Substitutions in a minibinder for holo-ACP synthase

The target is holo-ACP synthase from Microbacteriaceae.

Target sequence: MGTDRVTQREVQVRVGCDVQSIIDIREGLVDFGDRYLRRILSDAERASIVGDVTDASVVRYTAGRFAAKEAVFKILRWGPEQAFGWPDIEILADTVGAPTVRLTAPAEALALGEGIEEISVSISHATPFAFAVATALVATRRSAAVGSGVDE

Starting 72-residue binder: GIREDGKAIWYLAMANKGKKHTEEEKQEVLNRFRPILRKLFRELDPEISEEDLRKDVETAAFILWKGVEKPQ

This is the structural model for those sequences.
Amino acid sequence: MGTDRVTQREVQVRVGCDVQSIIDIREGLVDFGDRYLRRILSDAERASIVGDVTDASVVRYTAGRFAAKEAVFKILRWGPEQAFGWPDIEILADTVGAPTVRLTAPAEALALGEGIEEISVSISHATPFAFAVATALVATRRSAAVGSGVDE
Amino acid sequence: GIREDGKAIWYLAMANKGKKHTEEEKQEVLNRFRPILRKLFRELDPEISEEDLRKDVETAAFILWKGVEKPQ
């Protein structure tokens, strides 16, 4: 029966989702301006913004990205031992405008340690909310990742 | 240190997540966030001006509060 389990990879799908209030995002942008954006968005993500930070399109963009980042955090099982934040999960448009996920070095290290091979995200808006779903393929039964007591 | 301050923020947020808060309780949580954030941000940038530090602390506290307020 599976006498060579190491060569037969098993993969699980991990899912995370999140909802953001567009009203709350607008409040943050009105109250704190660019500082709010810098806490949530990376430089690359902010470079895509056209117009005033309080414009409805900017508020909508920020809400969708924030929801996506939170969904990805759930996939990464992000917690108190992690030294990275929202800007480290970049949601960038591909050539047809679809969102893609890019991780900075510390976030990528966590993903590798969890056996996460690829993260995909989808963003949808239904006023007054932005929604995101993230999925990832996670390698399981990798013996190198199992059996450590380090978590204790 | 930076790690301990980050952990303190995370645990404070998780302890209060999803609860209904009165305005007074909200202010109590924010008042607990603020000194930890201030210490953390000064550790990350010892040269930060007091004006920038204050603004960064208030911005971060706002974001953290909205996360705490959101139901799970």

All structures and binding outcomes here come from computational prediction, not from measurement.

1. Once L44->E is made, the binder is predicted to grip the target more tightly than the starting design does. Neither side chain at this helix 2 position touches the target steadily, so the benefit is probably indirect: the binder's L37, L40 and F41 now rest on target F84, although K7 loses its salt bridge to target E81. This mutant becomes the reference.

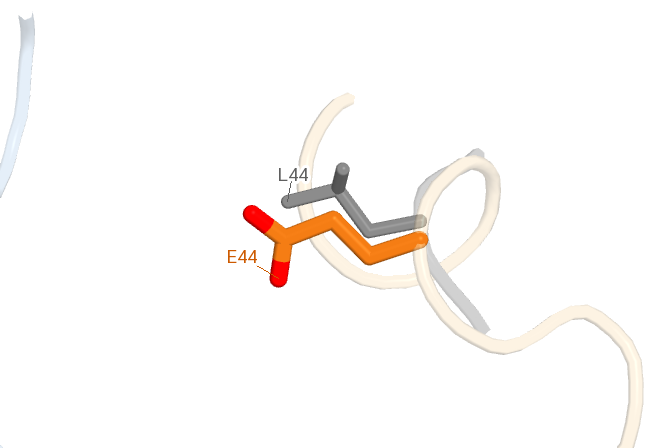
L44->E, with the old side chain gray and the new one orange; target residues, blue in close-ups, are too distant to appear here. Throughout, dashed lines are the polar contacts of just the one model drawn; some don't hold up in repeat predictions, and the text doesn't count them.

2. The L37->K mutant has lower predicted binding than the reference. On helix 2, leucine lies against target F84, whereas lysine reaches target P80 and hydrogen-bonds to its backbone. Binder L40 and F41 also leave F84, suggesting that one polar contact cannot replace this hydrophobic cluster.

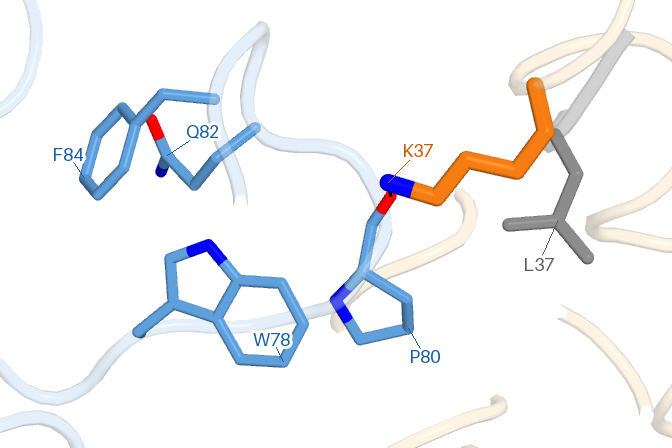
L37->K near target W78, P80, Q82 and F84, with the old binder laid onto the new pose.

3. With Y11->F + T59->V applied, predicted binding is roughly maintained, and the reference stays. On helix 1, F11 only grazes target P80, which tyrosine lay against. On helix 3, valine keeps threonine's contacts with target F32, R35 and Y36 and adds R39. Their similar shapes suggest that the hydroxyl at 59 is dispensable.

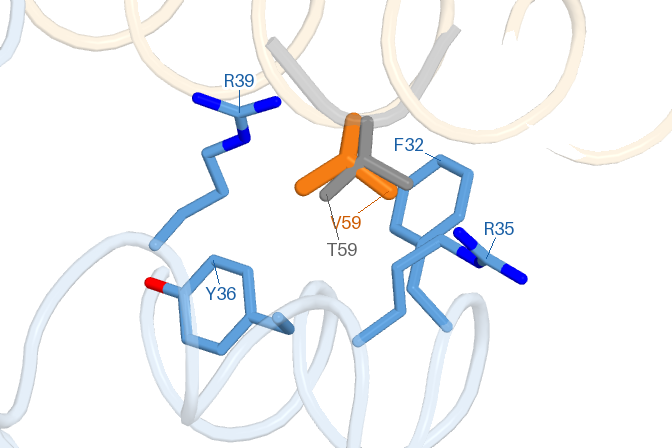
T59->V beside target F32, R35, Y36 and R39.

4. G6->I is expected to make binding weaker. Glycine on helix 1 skims target P80 and A83, but isoleucine finds no steady partner, and binder L37, L40 and F41 all lose target F84. This branched side chain may disturb how the binder sits on that target loop.

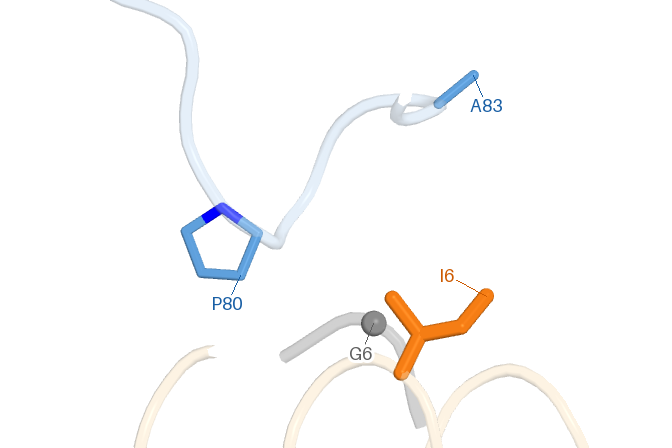
G6->I near target P80 and A83.

5. In predicted binding, the W10->Y + D56->P mutant is severely impaired, and no reliable pose emerges. In the reference, W10 on helix 1 covers target G79 and P80, while D56 on helix 3 forms a salt bridge with target R35. Tyrosine offers less surface, and proline removes the charge and could distort the helix; either might be responsible.

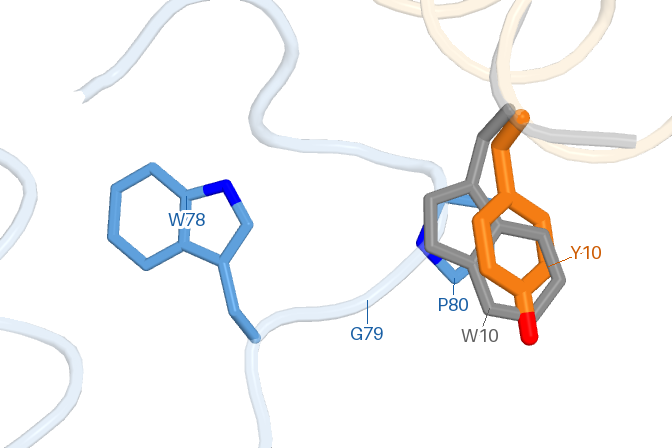
W10->Y near target W78, G79 and P80, with the mutant laid onto the earlier pose.

6. I9->E makes for a much worse binder in the prediction. Isoleucine on helix 1 only brushes target F84, and glutamate makes no steady contact. Binder W10 also loses target G79, and A60 loses F84. These changes hardly explain so large a drop; the charge may upset the binder's own packing.

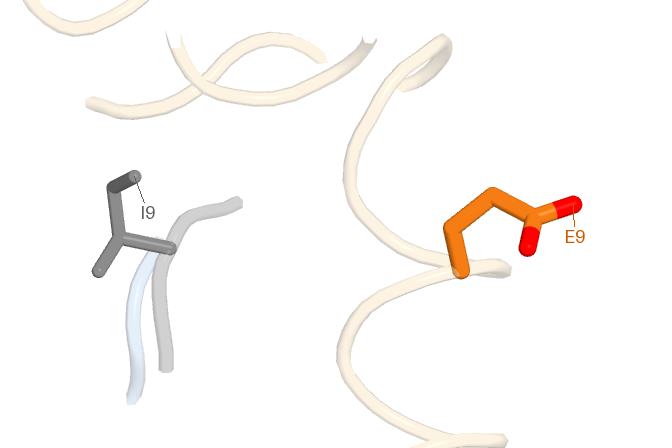
I9->E, with the old binder laid onto the new pose and no target residue near enough to draw.

7. Once D52->N + F62->Y is made, the binder is expected to hold the target more loosely than the reference does. Both positions are on helix 3. The salt bridge from 52 to target R35 becomes a hydrogen bond. Tyrosine keeps target G28, F32 and Y36 but trades packing on E27 for a hydrogen bond to the D24 backbone. The cluster on target F84 also loosens, and neither substitution can be singled out.

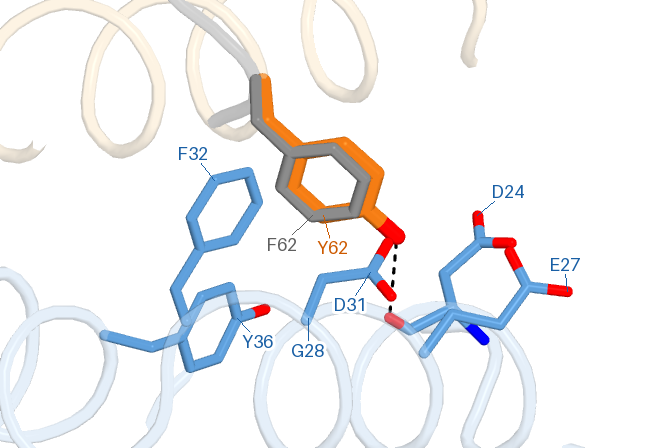
F62->Y among target D24, E27, G28, D31, F32 and Y36.

8. The Y11->K + L64->F mutant reduces predicted binding. Lysine gives up tyrosine's contact with target P80, and phenylalanine on helix 3 gives up leucine's contact with target F84. Binder L37 and L40 leave F84 too, so weaker packing along this target loop is a plausible cause.

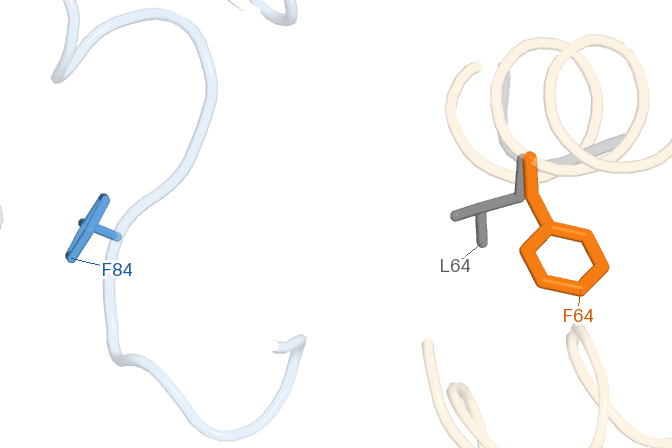
L64->F near target F84.

9. With L37->Y + L64->K applied, predicted binding is sharply reduced, and the binder cannot be placed with confidence. Both leucines lie against target F84 in the reference. A bulky ring at one position and a charge at the other may together spoil that hydrophobic patch.

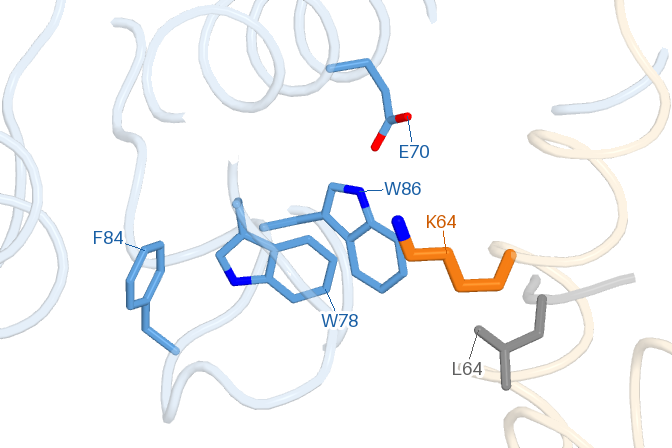
L64->K near target E70, W78, F84 and W86.

10. There is reason to expect that G6->Q + A60->M makes binding stronger. Glutamine merely grazes target A83. On helix 3, alanine touches target F84, whereas the longer methionine reaches target R39 and W86. Filling that space plausibly outweighs the loss of F84 contacts from binder F41 and L64, though the substitutions are not tested separately. This mutant becomes the reference.

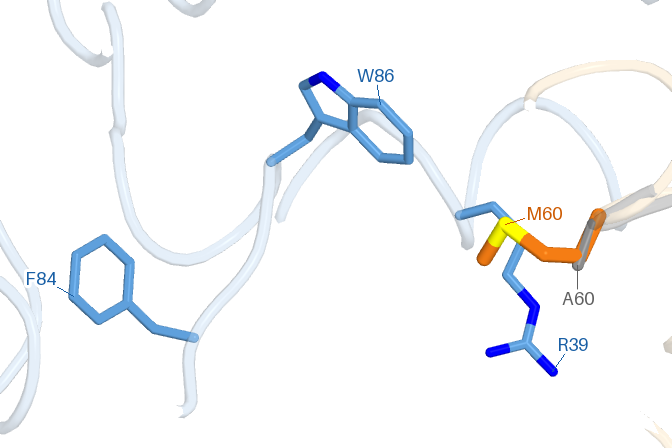
A60->M among target R39, F84 and W86.

11. The I63->K mutant is greatly impaired in predicted binding and yields no trustworthy pose. Isoleucine on helix 3 nestles against target Y36, R39 and W86. Lysine would bring a positive charge between aromatic rings and beside an arginine, which is probably costly.

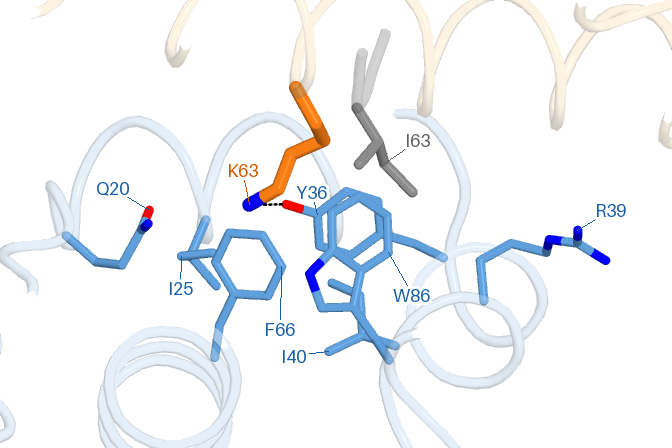
I63->K among target Q20, I25, Y36, R39, I40, F66 and W86.

12. R3->Q + Y11->F makes for an essentially unchanged binder in the prediction, and the reference stays. On helix 1, position 3 loses faint contacts with target E81 and A83, and position 11 no longer rests on target P80. These contacts appear to matter little here.

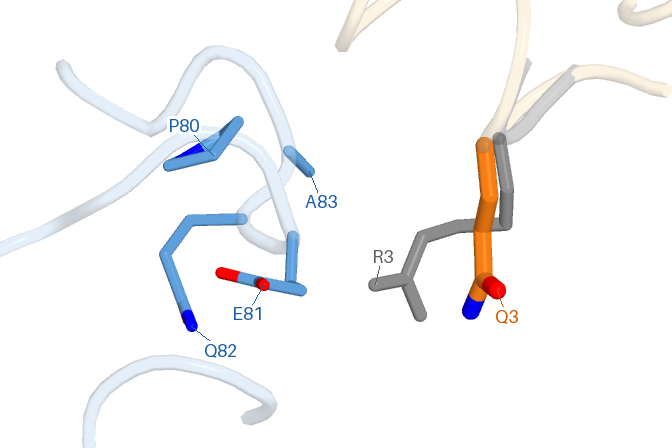
R3->Q near target P80, E81, Q82 and A83.

13. Once K7->Y + K70->M is made, the modelled grip is looser than that of the reference. Tyrosine on helix 1 keeps target P80 but loses the salt bridge to E81. In the binder's tail, methionine only skims target V19, whereas lysine hydrogen-bonds to its backbone and pairs with target D18. The lost charge pairs are a likely cause, in unknown proportions.

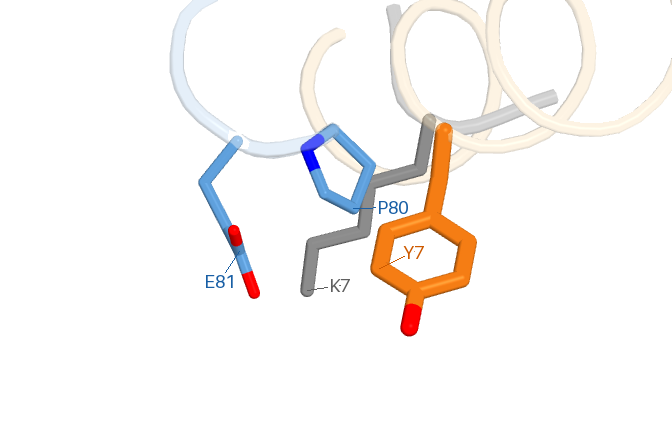
K7->Y beside target P80 and E81.

14. The M60->I + K66->R mutant greatly reduces predicted binding. Isoleucine still touches target R39 but no longer reaches W86. On helix 3, K66 forms salt bridges with both target D24 and E27, whereas arginine keeps only the one to E27. Similar chemistry apparently does not ensure the same fit, though either substitution could dominate.

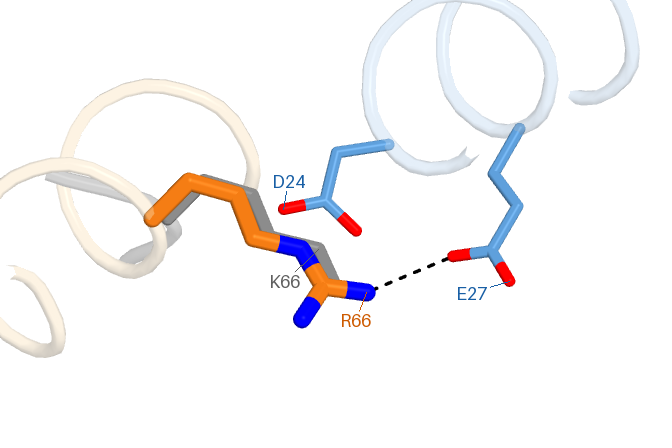
K66->R beside target D24 and E27.

15. With Q6->K + P35->G applied, predicted binding is enhanced. Glutamine only grazes target A83, while lysine lies against target F84, presumably through its long, flexible hydrocarbon stem. Binder position 35 makes no steady target contact in either form, but removing proline may relax helix 2. Either change could help, and both pass into the new reference.

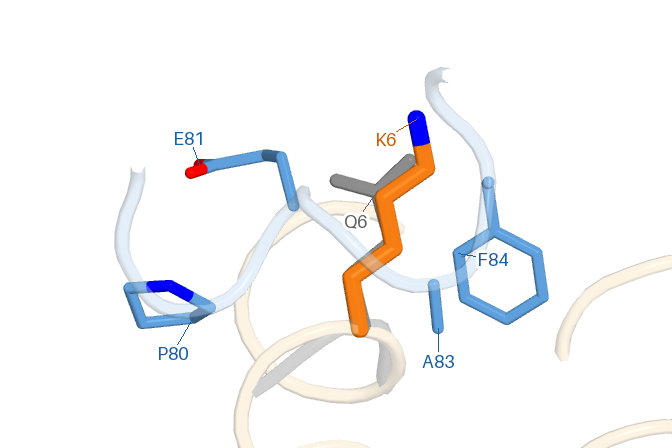
Q6->K near target P80, E81, A83 and F84.

16. T59->F is expected to make binding much weaker. The ring keeps target F32 and Y36 and exchanges R35 for R39, while binder F62 loses target Y36 and I63 loses target R39. Since valine is tolerated in mutant 3, the likely problem is bulk that displaces the neighbors.

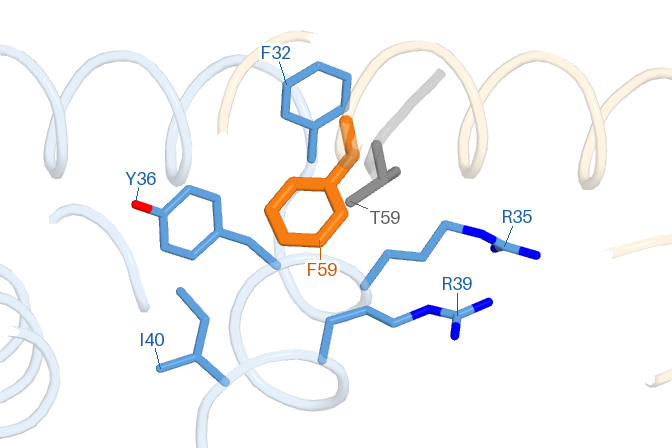
T59->F among target F32, R35, Y36, R39 and I40.

17. In predicted binding, the K6->P + F62->L mutant is badly impaired. Proline loses target F84, as do binder I9 and L37, and it may distort helix 1. Of phenylalanine's partners, target E27, G28, F32 and Y36, leucine keeps only F32. Both losses could contribute.

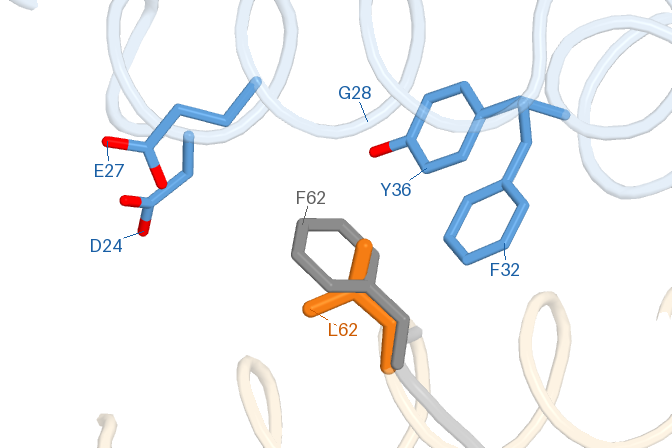
F62->L near target D24, E27, G28, F32 and Y36.

18. L37->M + I63->V makes for a worse binder in the prediction. Methionine retains target F84. The smaller valine keeps target Y36 and W86 but exchanges R39 for I40, and binder D56 stops packing against target R35. A poorer fit at 63 is plausible, although methionine may share responsibility.

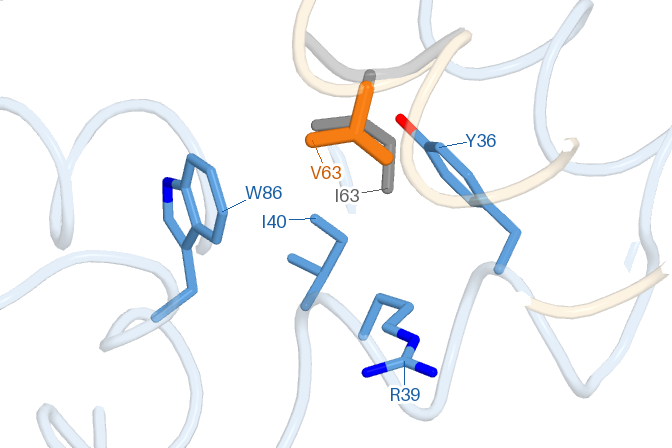
I63->V among target Y36, R39, I40 and W86.

The best design is mutant 15, which carries G6->K + P35->G + L44->E + A60->M relative to the start. It is predicted to bind far better than the starting design, with a confidently modelled interface.

Final sequence: GIREDKKAIWYLAMANKGKKHTEEEKQEVLNRFRGILRKLFREEDPEISEEDLRKDVETMAFILWKGVEKPQ

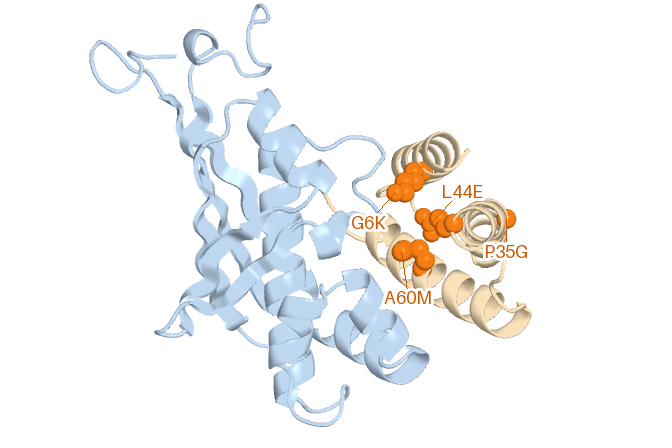
The final complex, with the target pale blue, the binder pale orange and the side chains that differ from the start as orange spheres.

The predictions favor a closely fitted helix 3 against the target's helices. It needs a small side chain at 59, threonine or valine, against target F32, R35 and Y36, and phenylalanine at 62 across target E27, G28, F32 and Y36. Methionine at 60 and isoleucine at 63 suit the space by target R39 and W86. Around these, the favored designs keep complementary charges: binder D52 and D56 for target R35, K66 for target D24 and E27, and K70 for target D18.

Along the target loop, the predictions favor hydrophobic cover, with binder W10 on target G79 and P80, and I9, L37, L40 and the stem of K6 around target F84. Glutamate is favored over leucine at 44, away from the interface. Changes to avoid are bulk at 59, isoleucine at 6, and charge at 9, 37 or 63. Helical prolines and lost salt bridges also look unfavorable, although that evidence comes mainly from paired substitutions.